Q: The target is a type II toxin-antitoxin system toxin of the PemK/MazF family, from Lactobacillales.
Target sequence: MKAMDIYIADVPFDDIDKSKVRPALVVKVSQNRVNVFKITSKYKNKSNVIKQLYYPIKEWKSAGLSHPSYVDTHRTYNLPQEKIFAKKPLGKLSDIDRIQLFEFIQAKLGEQKRQK
Starting design, a 70-residue minibinder and the first template: MSEEEIKKEAKEIMKEMIKELKKEGGEDSKQMASMFEFLFENNDVYFDLAKKYGKSNALAFLEFLKKLKN

Here is the predicted structure of the unmutated complex.
């Protein structure tokens, strides 16, 4: 398991005491825990504020995803490894998406600082 | 400054900002802390890939971080 690998994981919802099995992007691996961003294909029904934090994956097919998908960058989730359901990743982000995701997050931080 | 020194200073700035943002608490600060954690964990890989594609350099990134800290 490495950063930028994509796994199927049981990721909690923000607002309720429930979770959903979905693709997740590995950000950091610790001994027993993994920090992830959620991956979602549900874009159209989100507010404009939420959509601004969704990075559109350019090469989602090569990453192992079956639909156009987004990295939800609004927060990381720290999961126990038991919440990661496979020994092998679904896929990994391409070099282009790794570069563009980094730059996307950098730009969002710059926007947030200026708006404060 | 050498590239190694630039990267070291950038990592220190990100550590300080993550610490301060987590201490503030609240949803906006937690969001920014998560974003800085991503940049902190992935900056070495990013710069290696960016060089391959003729993009960005460590000095520009350090200057960006200094603007955010101030």
């Amino acid at each position: 398991m490495k950063a930028m690998d994509i796994y199927i994981a049981d990721v909690p919802f923000d607002d309720i005491d429930k979770s959903k099995v979905r693709p997740a992007l590995v950000v950091k691996v610790s001994q027993n825990r993994v920090n992830v961003f959620k991956i979602t294909s549900k874009y159209k029904n989100k507010s404009n504020v939420i959509k601004q934090l969704y990075y559109p994956i350019k090469e989602w097919k090569s990453a192992g995803l079956s639909h156009p998908s987004y990295v939800d960058t609004h927060r990381t989730y720290n999961l126990p490894q038991e919440k990661i359901f496979a020994k092998k990743p679904l896929g990994k982000l391409s070099d282009i998406d790794r570069i563009q995701l980094f730059e996307f997050i950098q730009a969002k931080l710059g926007e947030q600082k200026r708006q404060k | 400054m050498s590239e190694e020194e630039i990267k070291k200073e950038a990592k220190e700035i990100m550590k300080e900002m993550i610490k301060e943002l987590k201490k503030e608490g609240g949803e906006d600060s937690k969001q920014m802390a998560s974003m800085f954690e991503f940049l902190f964990e992935n900056n070495d890989v990013y710069f290696d890939l960016a060089k391959k594609y003729g993009k960005s350099n460590a000095l520009a990134f350090l200057e960006f971080l200094k603007k955010l800290k101030n």
Everything here, structures and outcomes alike, is an in silico prediction that rests on a model's view of the interface, not on measurement. The first round makes three swaps on binder helix 2: Gln31→Glu, Glu41→Gln and Asn42→Asp. Gln31 touches the target's Leu53 and His74, Glu41 forms a salt bridge with its Lys28, and Asn42 rests on its Phe102. Is predicted binding gained or reduced?

A: Reduced, by a wide margin. The model finds no settled pose, so there are no new contacts to read. One possible factor is the negative charge placed at 42, beside greasy Phe102, but the three swaps can't be separated. The template stays as it was.

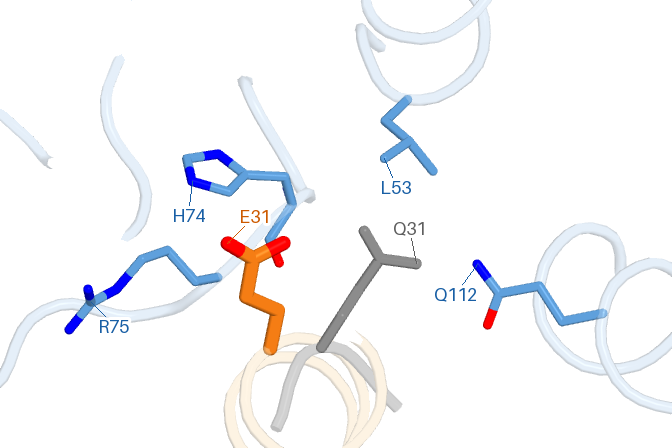
Gln31→Glu laid onto the starting design's pose, with the old side chain gray, the new one orange and target residues Leu53, His74, Arg75 and Gln112 blue. Each close-up shows one of several predicted models, with close polar atoms joined by dashes; the discussion ignores those that don't recur across predictions.

Q: Now Met32→Ala and Glu41→Val, both on helix 2. Met32 lies against the target's Leu109, and Glu41 pairs with Lys28. Does this variant bind the target more tightly than the template, by prediction?

A: No, about as tightly. Ala32 makes only slight contact with Leu109 and Gln112, while Val41 still rests on Lys28 without the salt bridge. Presumably neither methionine's bulk nor that charge pair matters much here, though one swap could be offsetting the other. The template is kept.

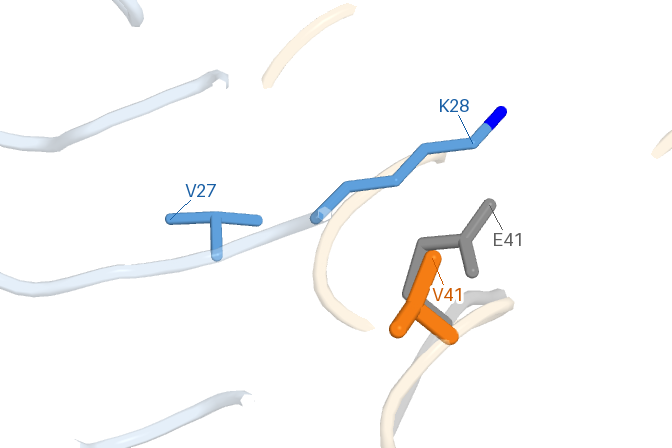
Glu41→Val beside the target's Val27 and Lys28.

Q: Next, Phe38→Tyr on helix 2 and Lys55→Asn in the loop before helix 3. Phe38 is buried among the target's Met4, Val27, Phe37, Leu101, Phe102 and Ile105. Lys55 touches Ile99 and forms a salt bridge with Glu103. If the binder carried both, would its predicted binding get stronger?

A: No, it would weaken greatly. Again the model settles on no pose. Tyrosine brings a polar hydroxyl to a greasy pocket, and asparagine lacks the charge to pair with Glu103. Either could contribute, and the round doesn't say which does. The template is unchanged.

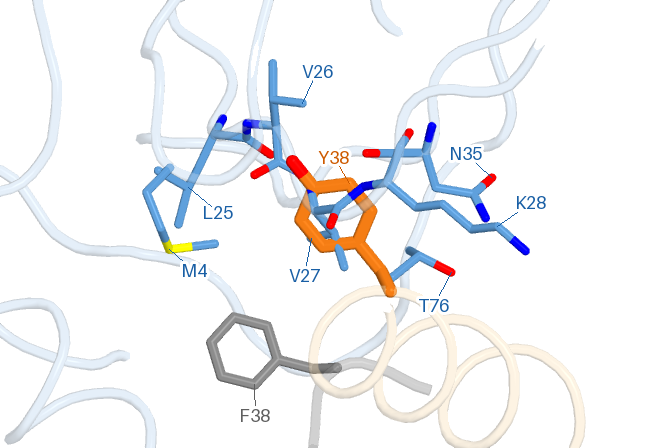
Phe38→Tyr laid onto the template's pose, near the target's Met4, Val27, Lys28 and Asn35.

Q: Phe38→Tyr returns, this time with Met35→Ser and Lys55→His. Met35, one helical turn before Phe38, covers the target's Ile105, Lys108 and Leu109. After these swaps, does the binder hold the target more or less avidly, as predicted?

A: Much less avidly, it seems, and with no reliable pose. Serine is small and polar where methionine offered greasy bulk, which may add to the problems at 38 and 55. No single swap can be blamed, and the template stands.

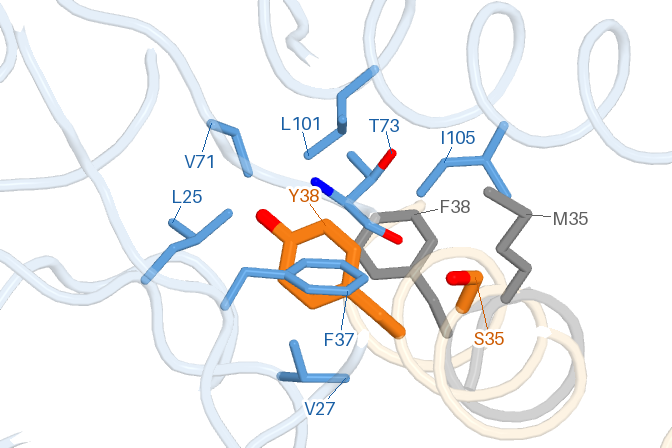
Phe38→Tyr and Met35→Ser laid onto the template's pose, near the target's Val27, Phe37, Leu101 and Ile105.

Q: Phe38→Leu keeps that pocket greasy. With it comes Phe64→Lys on helix 3, where Phe64 rests on the target's Gln106. Is predicted binding gained or reduced?

A: Reduced. Leu38 still meets Met4, Val27, Phe37 and Leu101 but loses Phe102 and Ile105, and Lys64 has only a faint hold on Gln106. Binder Leu39 also lets go of Leu109. Leucine is probably too small to fill phenylalanine's place, though Lys64 may share the cost. The template is kept.

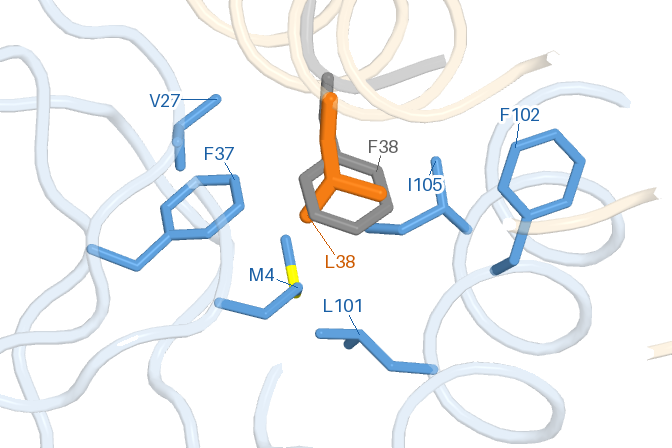
Phe38→Leu among the target's Met4, Val27, Phe37, Leu101, Phe102 and Ile105.

Q: Tyr53→Arg, at the end of helix 2, joins Phe61→Ile on helix 3. Tyr53 touches the target's Ile96 and Ile99, and Phe61 covers Phe102 and Gln106. Does the pair bind more tightly than the template, by prediction?

A: No, less tightly. Arg53 keeps Ile99 but not Ile96, and Ile61 only grazes Phe102 and Gln106. Nearby, Lys52 loses its salt bridge with the target's Asp95. The smaller, non-aromatic side chain at 61 may be one cause, but Arg53 can't be ruled out. The template stays.

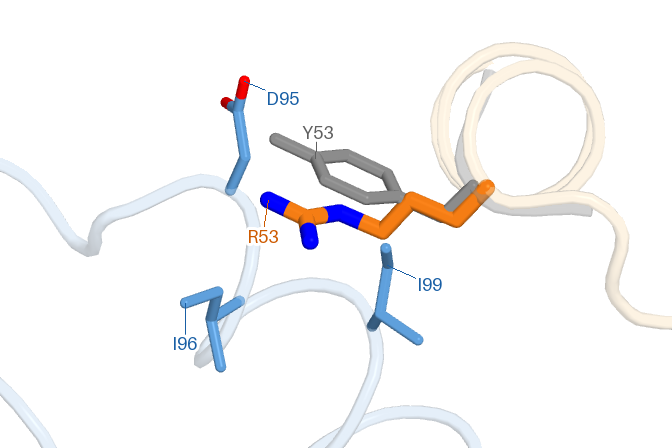
Tyr53→Arg near the target's Asp95, Ile96 and Ile99.

Q: Three swaps now: Tyr46→Met, Phe64→Leu and Leu68→His. Tyr46 contacts the target's Ile99 and Phe102 and hydrogen-bonds to Glu103. Phe64 rests on Gln106. Leu68 touches Leu109 and Lys113, and its backbone hydrogen-bonds to Lys113. Would predicted binding get stronger?

A: No, it would weaken. Met46 still covers Ile99 and Phe102 and reaches Arg98, but the bond to Glu103 is gone. Leu64 makes only light contact. His68's side chain hydrogen-bonds to the backbone of Leu109, while the old contacts at 68 disappear. The lost polar bond at 46 is a plausible part of the cost, not a proven one. The template holds.

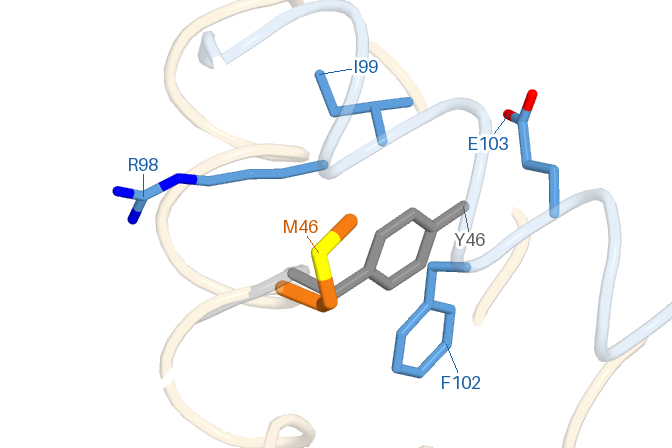
Tyr46→Met near the target's Arg98, Ile99, Phe102 and Glu103.

Q: Met35→Phe comes with Tyr46→Val. Met35 sits on the target's Ile105, Lys108 and Leu109, and Tyr46 on Ile99, Phe102 and Glu103. Is the binder predicted to hold on more or less avidly?

A: Far less avidly, it seems, with no dependable pose. Valine can't make tyrosine's hydrogen bond and is much smaller, while phenylalanine's rigid ring may not suit the space methionine fills. The two effects remain tangled, and the template is unchanged.

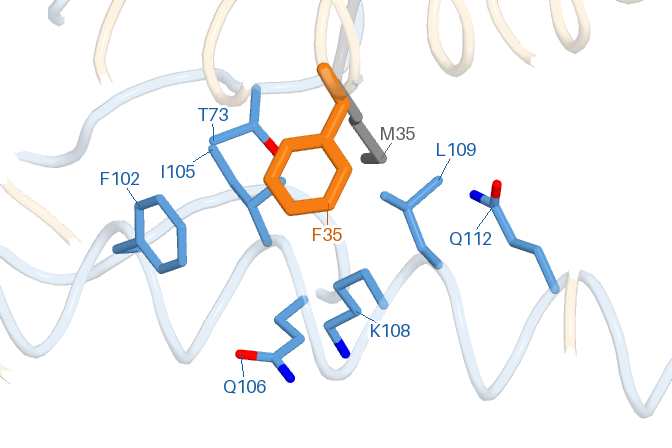
Met35→Phe laid onto the template's pose, near the target's Phe102, Ile105, Lys108 and Leu109.

Q: Gln31→Thr, Leu39→Met and Leu68→Lys come together. Gln31 touches the target's Leu53 and His74. Leu39 lies on Phe102, Ile105 and Leu109, and Leu68 on Leu109 and Lys113. Is predicted binding gained or reduced?

A: Gained. Thr31's side chain hydrogen-bonds to the backbone of His74, Met39 adds Gln106 to its contacts, and Lys68's side chain hydrogen-bonds to the backbone of Leu109 and Gln112. Binder residues Met17, Glu20 and Glu24 also reach the target's Arg114. The new polar bonds probably help, but credit belongs to the set. All three swaps carry forward into a new template.

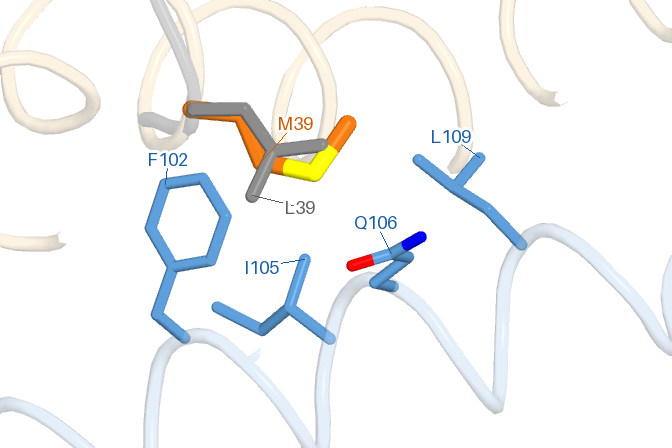
Leu39→Met against the target's Phe102, Ile105, Gln106 and Leu109.

Q: On that template, Met32→Gln pairs with Tyr53→Arg. Met32 now touches the target's Leu109, Gln112 and Arg114, and Tyr53 touches Ile99. Does the variant bind more tightly, by prediction?

A: Yes, more tightly. Gln32 keeps Leu109 and Gln112, Arg53 keeps Ile99, and Lys68 now also rests on Leu109. The contacts from Met17, Glu20 and Glu24 to Arg114 vanish, so the tally of contacts doesn't readily explain the gain. A polar residue beside Gln112 is at least compatible chemistry. Both swaps join the template.

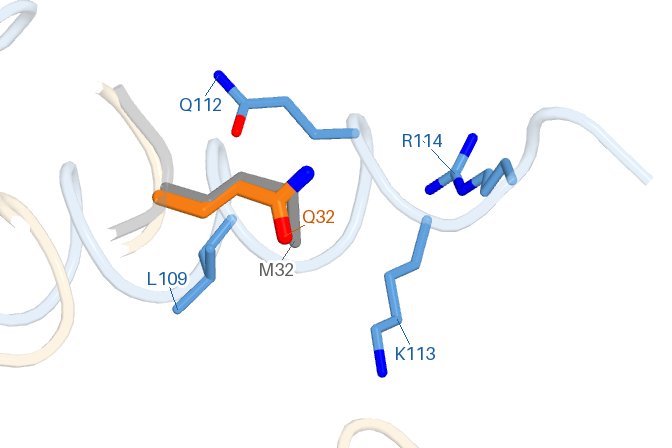
Met32→Gln near the target's Leu109, Gln112, Lys113 and Arg114.

Q: Val45→Trp on helix 2 and Lys68→Arg on helix 3. Val45 just reaches the target's Arg98. Lys68 bonds through its side chain to the backbone of Leu109 and through its own backbone to Lys113. Would predicted binding get stronger?

A: No, it would weaken. Trp45 gains contact with Met4 and Arg98. Arg68 bonds to the backbone of Leu109 and Gln112 but loses its backbone bond to Lys113 and sits close to Arg114. That crowding of like charges may hurt, though Trp45 could be responsible too. The template stays.

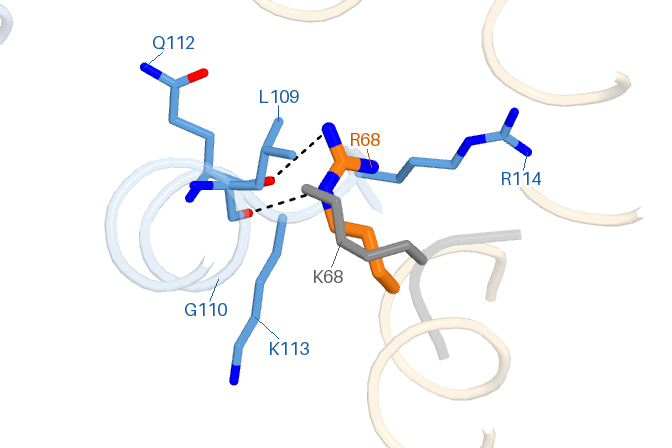
Lys68→Arg near the target's Leu109, Gln112, Lys113 and Arg114.

Q: Glu37→Leu, Asn42→Glu and Phe61→Val. Glu37 hydrogen-bonds to the target's Thr76, Asn42 lightly touches Ala3, Met4, Val27 and Phe102, and Phe61 covers Phe102 and Gln106. Is predicted avidity higher or lower?

A: Much lower, it seems, and the pose is lost. Leucine can't make the bond to Thr76, glutamate brings charge to a mostly greasy patch, and valine is smaller than phenylalanine. Any of these may contribute. The template is kept.

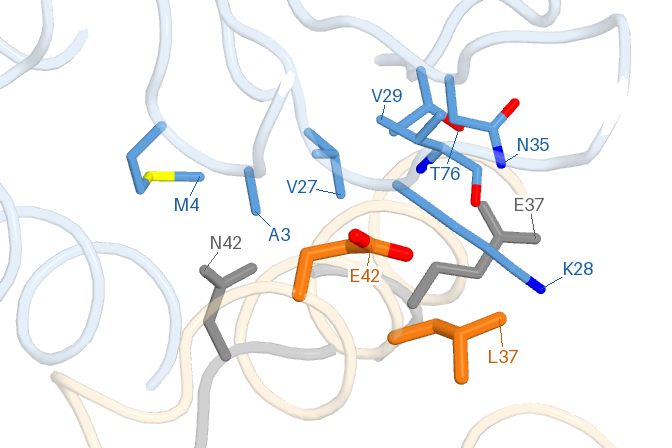
Asn42→Glu and Glu37→Leu laid onto the template's pose, near the target's Met4, Val27, Lys28 and Thr76.

Q: Lys30→Trp, Thr31→Asn and Tyr46→Ile. Lys30 rests on the target's Arg75 despite their like charges, Thr31 bonds to the backbone of His74, and Tyr46 holds Ile99, Phe102 and Glu103. Is predicted binding gained or reduced?

A: Reduced, by a wide margin. Trp30 only skims Thr76. Asn31 keeps its bond and adds Arg75, yet Ile46 retains Phe102 alone. Glu27, Glu37 and Glu41 also lose their polar links to Arg75, Thr76 and Lys28. Losing tyrosine's polar group at 46 likely matters, but the round doesn't isolate it. The template stands.

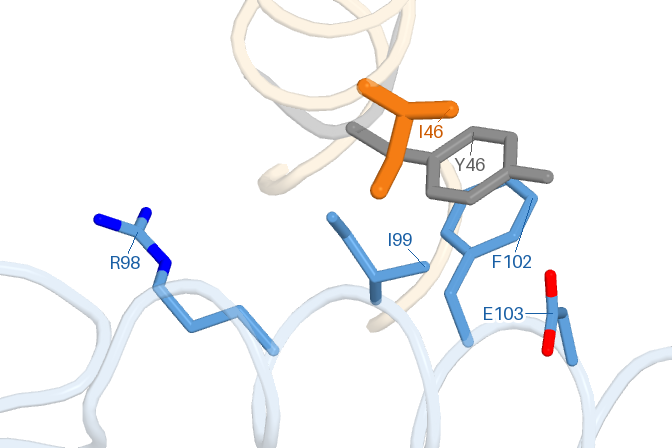
Tyr46→Ile near the target's Arg98, Ile99, Phe102 and Glu103.

Q: Glu24→Asp on helix 1, with no steady target contact, and Lys55→Gln, where lysine forms the salt bridge with the target's Glu103. Does this bind more tightly than the template, by prediction?

A: No, less tightly. Asp24 still touches nothing steadily, and Gln55 has only a weak brush with Ile99. Gln32 also loses Gln112. The missing charge pair at 55 is the likeliest reason, since position 24 makes no steady contact either way. The template is unchanged.

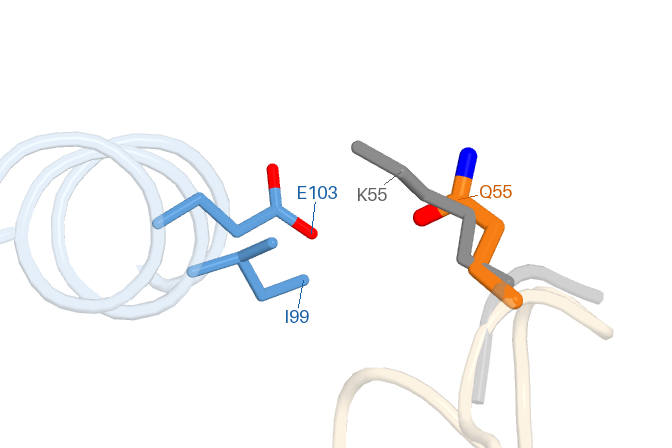
Lys55→Gln near the target's Ile99 and Glu103.

Q: Asp28→Leu, from a position without steady target contact, and Asn42→Glu, beside the target's Met4, Val27 and Phe102. If the binder carried both, would predicted binding get stronger?

A: No, it would weaken greatly, and no trustworthy pose emerges. Charge at 42 again looks unfavorable, but Leu28 changes too, and the contacts can't settle the matter. The template stays.

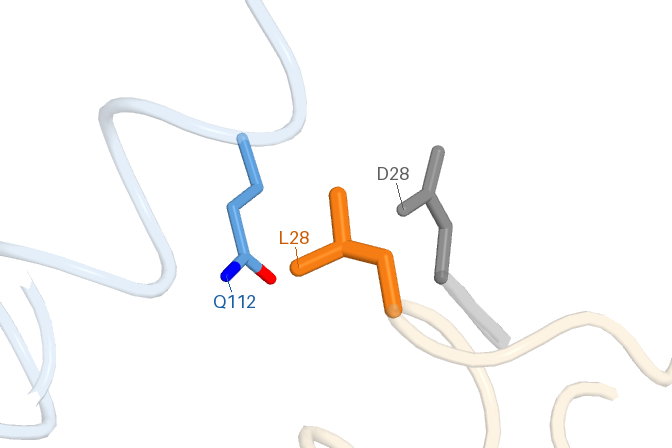
Asp28→Leu laid onto the template's pose, near the target's Gln112.

Q: Ser34→Asp and Tyr46→Asn, both on helix 2. Ser34 touches the target's Arg75 and Thr76, with hydrogen bonds to Thr76 and its backbone. Tyr46 holds Ile99, Phe102 and Glu103. Is the binder predicted to grip more or less avidly?

A: Far less avidly, it seems, with no settled pose. Asparagine lacks tyrosine's aromatic bulk, and aspartate is charged where serine was neutral. Which matters more is open. The template is kept.

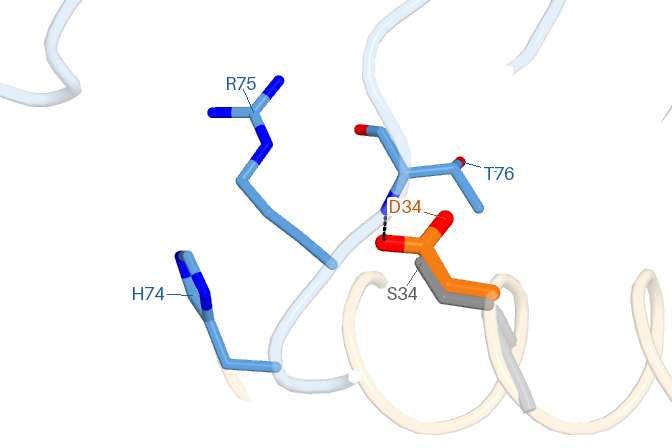
Ser34→Asp near the target's His74, Arg75 and Thr76.

Q: Which design stands best, then?

A: The template from the Met32→Gln and Tyr53→Arg round. It carries Gln31→Thr, Met32→Gln, Leu39→Met, Tyr53→Arg and Leu68→Lys, and its predicted binding is far stronger than the starting design's.
Best design: MSEEEIKKEAKEIMKEMIKELKKEGGEDSKTQASMFEFMFENNDVYFDLAKKRGKSNALAFLEFLKKKKN

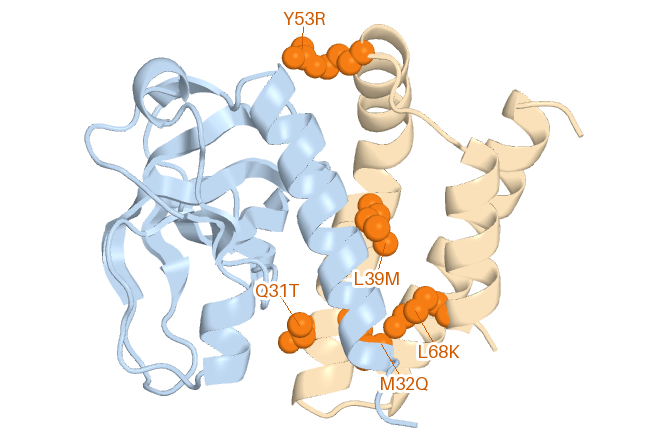
The whole final complex, with the target pale blue, the binder pale orange and the side chains that differ from the start shown as orange spheres.

Q: What does this target want from a binder?

A: The predictions favor a helix 2 with a greasy face. Phe38 fills the pocket around Val27, Phe37 and Phe102, and both tyrosine and leucine there appear only in losing rounds. Met35 and Met39 cover Ile105 and Leu109; serine and phenylalanine at 35 also sit in losing rounds. Phe61 on helix 3 is best left large and aromatic.

Around that core, polar groups need partners. Thr31, Ser34 and Glu37 serve the stretch from His74 to Thr76. Tyr46 offers both a ring and a bond to Glu103, and four different replacements all accompany losses. Lys55 pairs with Glu103, and no neutral or histidine substitute does well. Lys68 suits the Leu109 to Lys113 end better than histidine or arginine seem to.

Some positions are more forgiving: 32 accepts alanine or glutamine, 41 accepts valine, and 53 accepts arginine in the best design. Avoid acidic residues at 42, polar groups in the Phe38 pocket and small side chains in place of Tyr46. Most of these swaps were tried in company, so each lesson is a leaning, not a proof.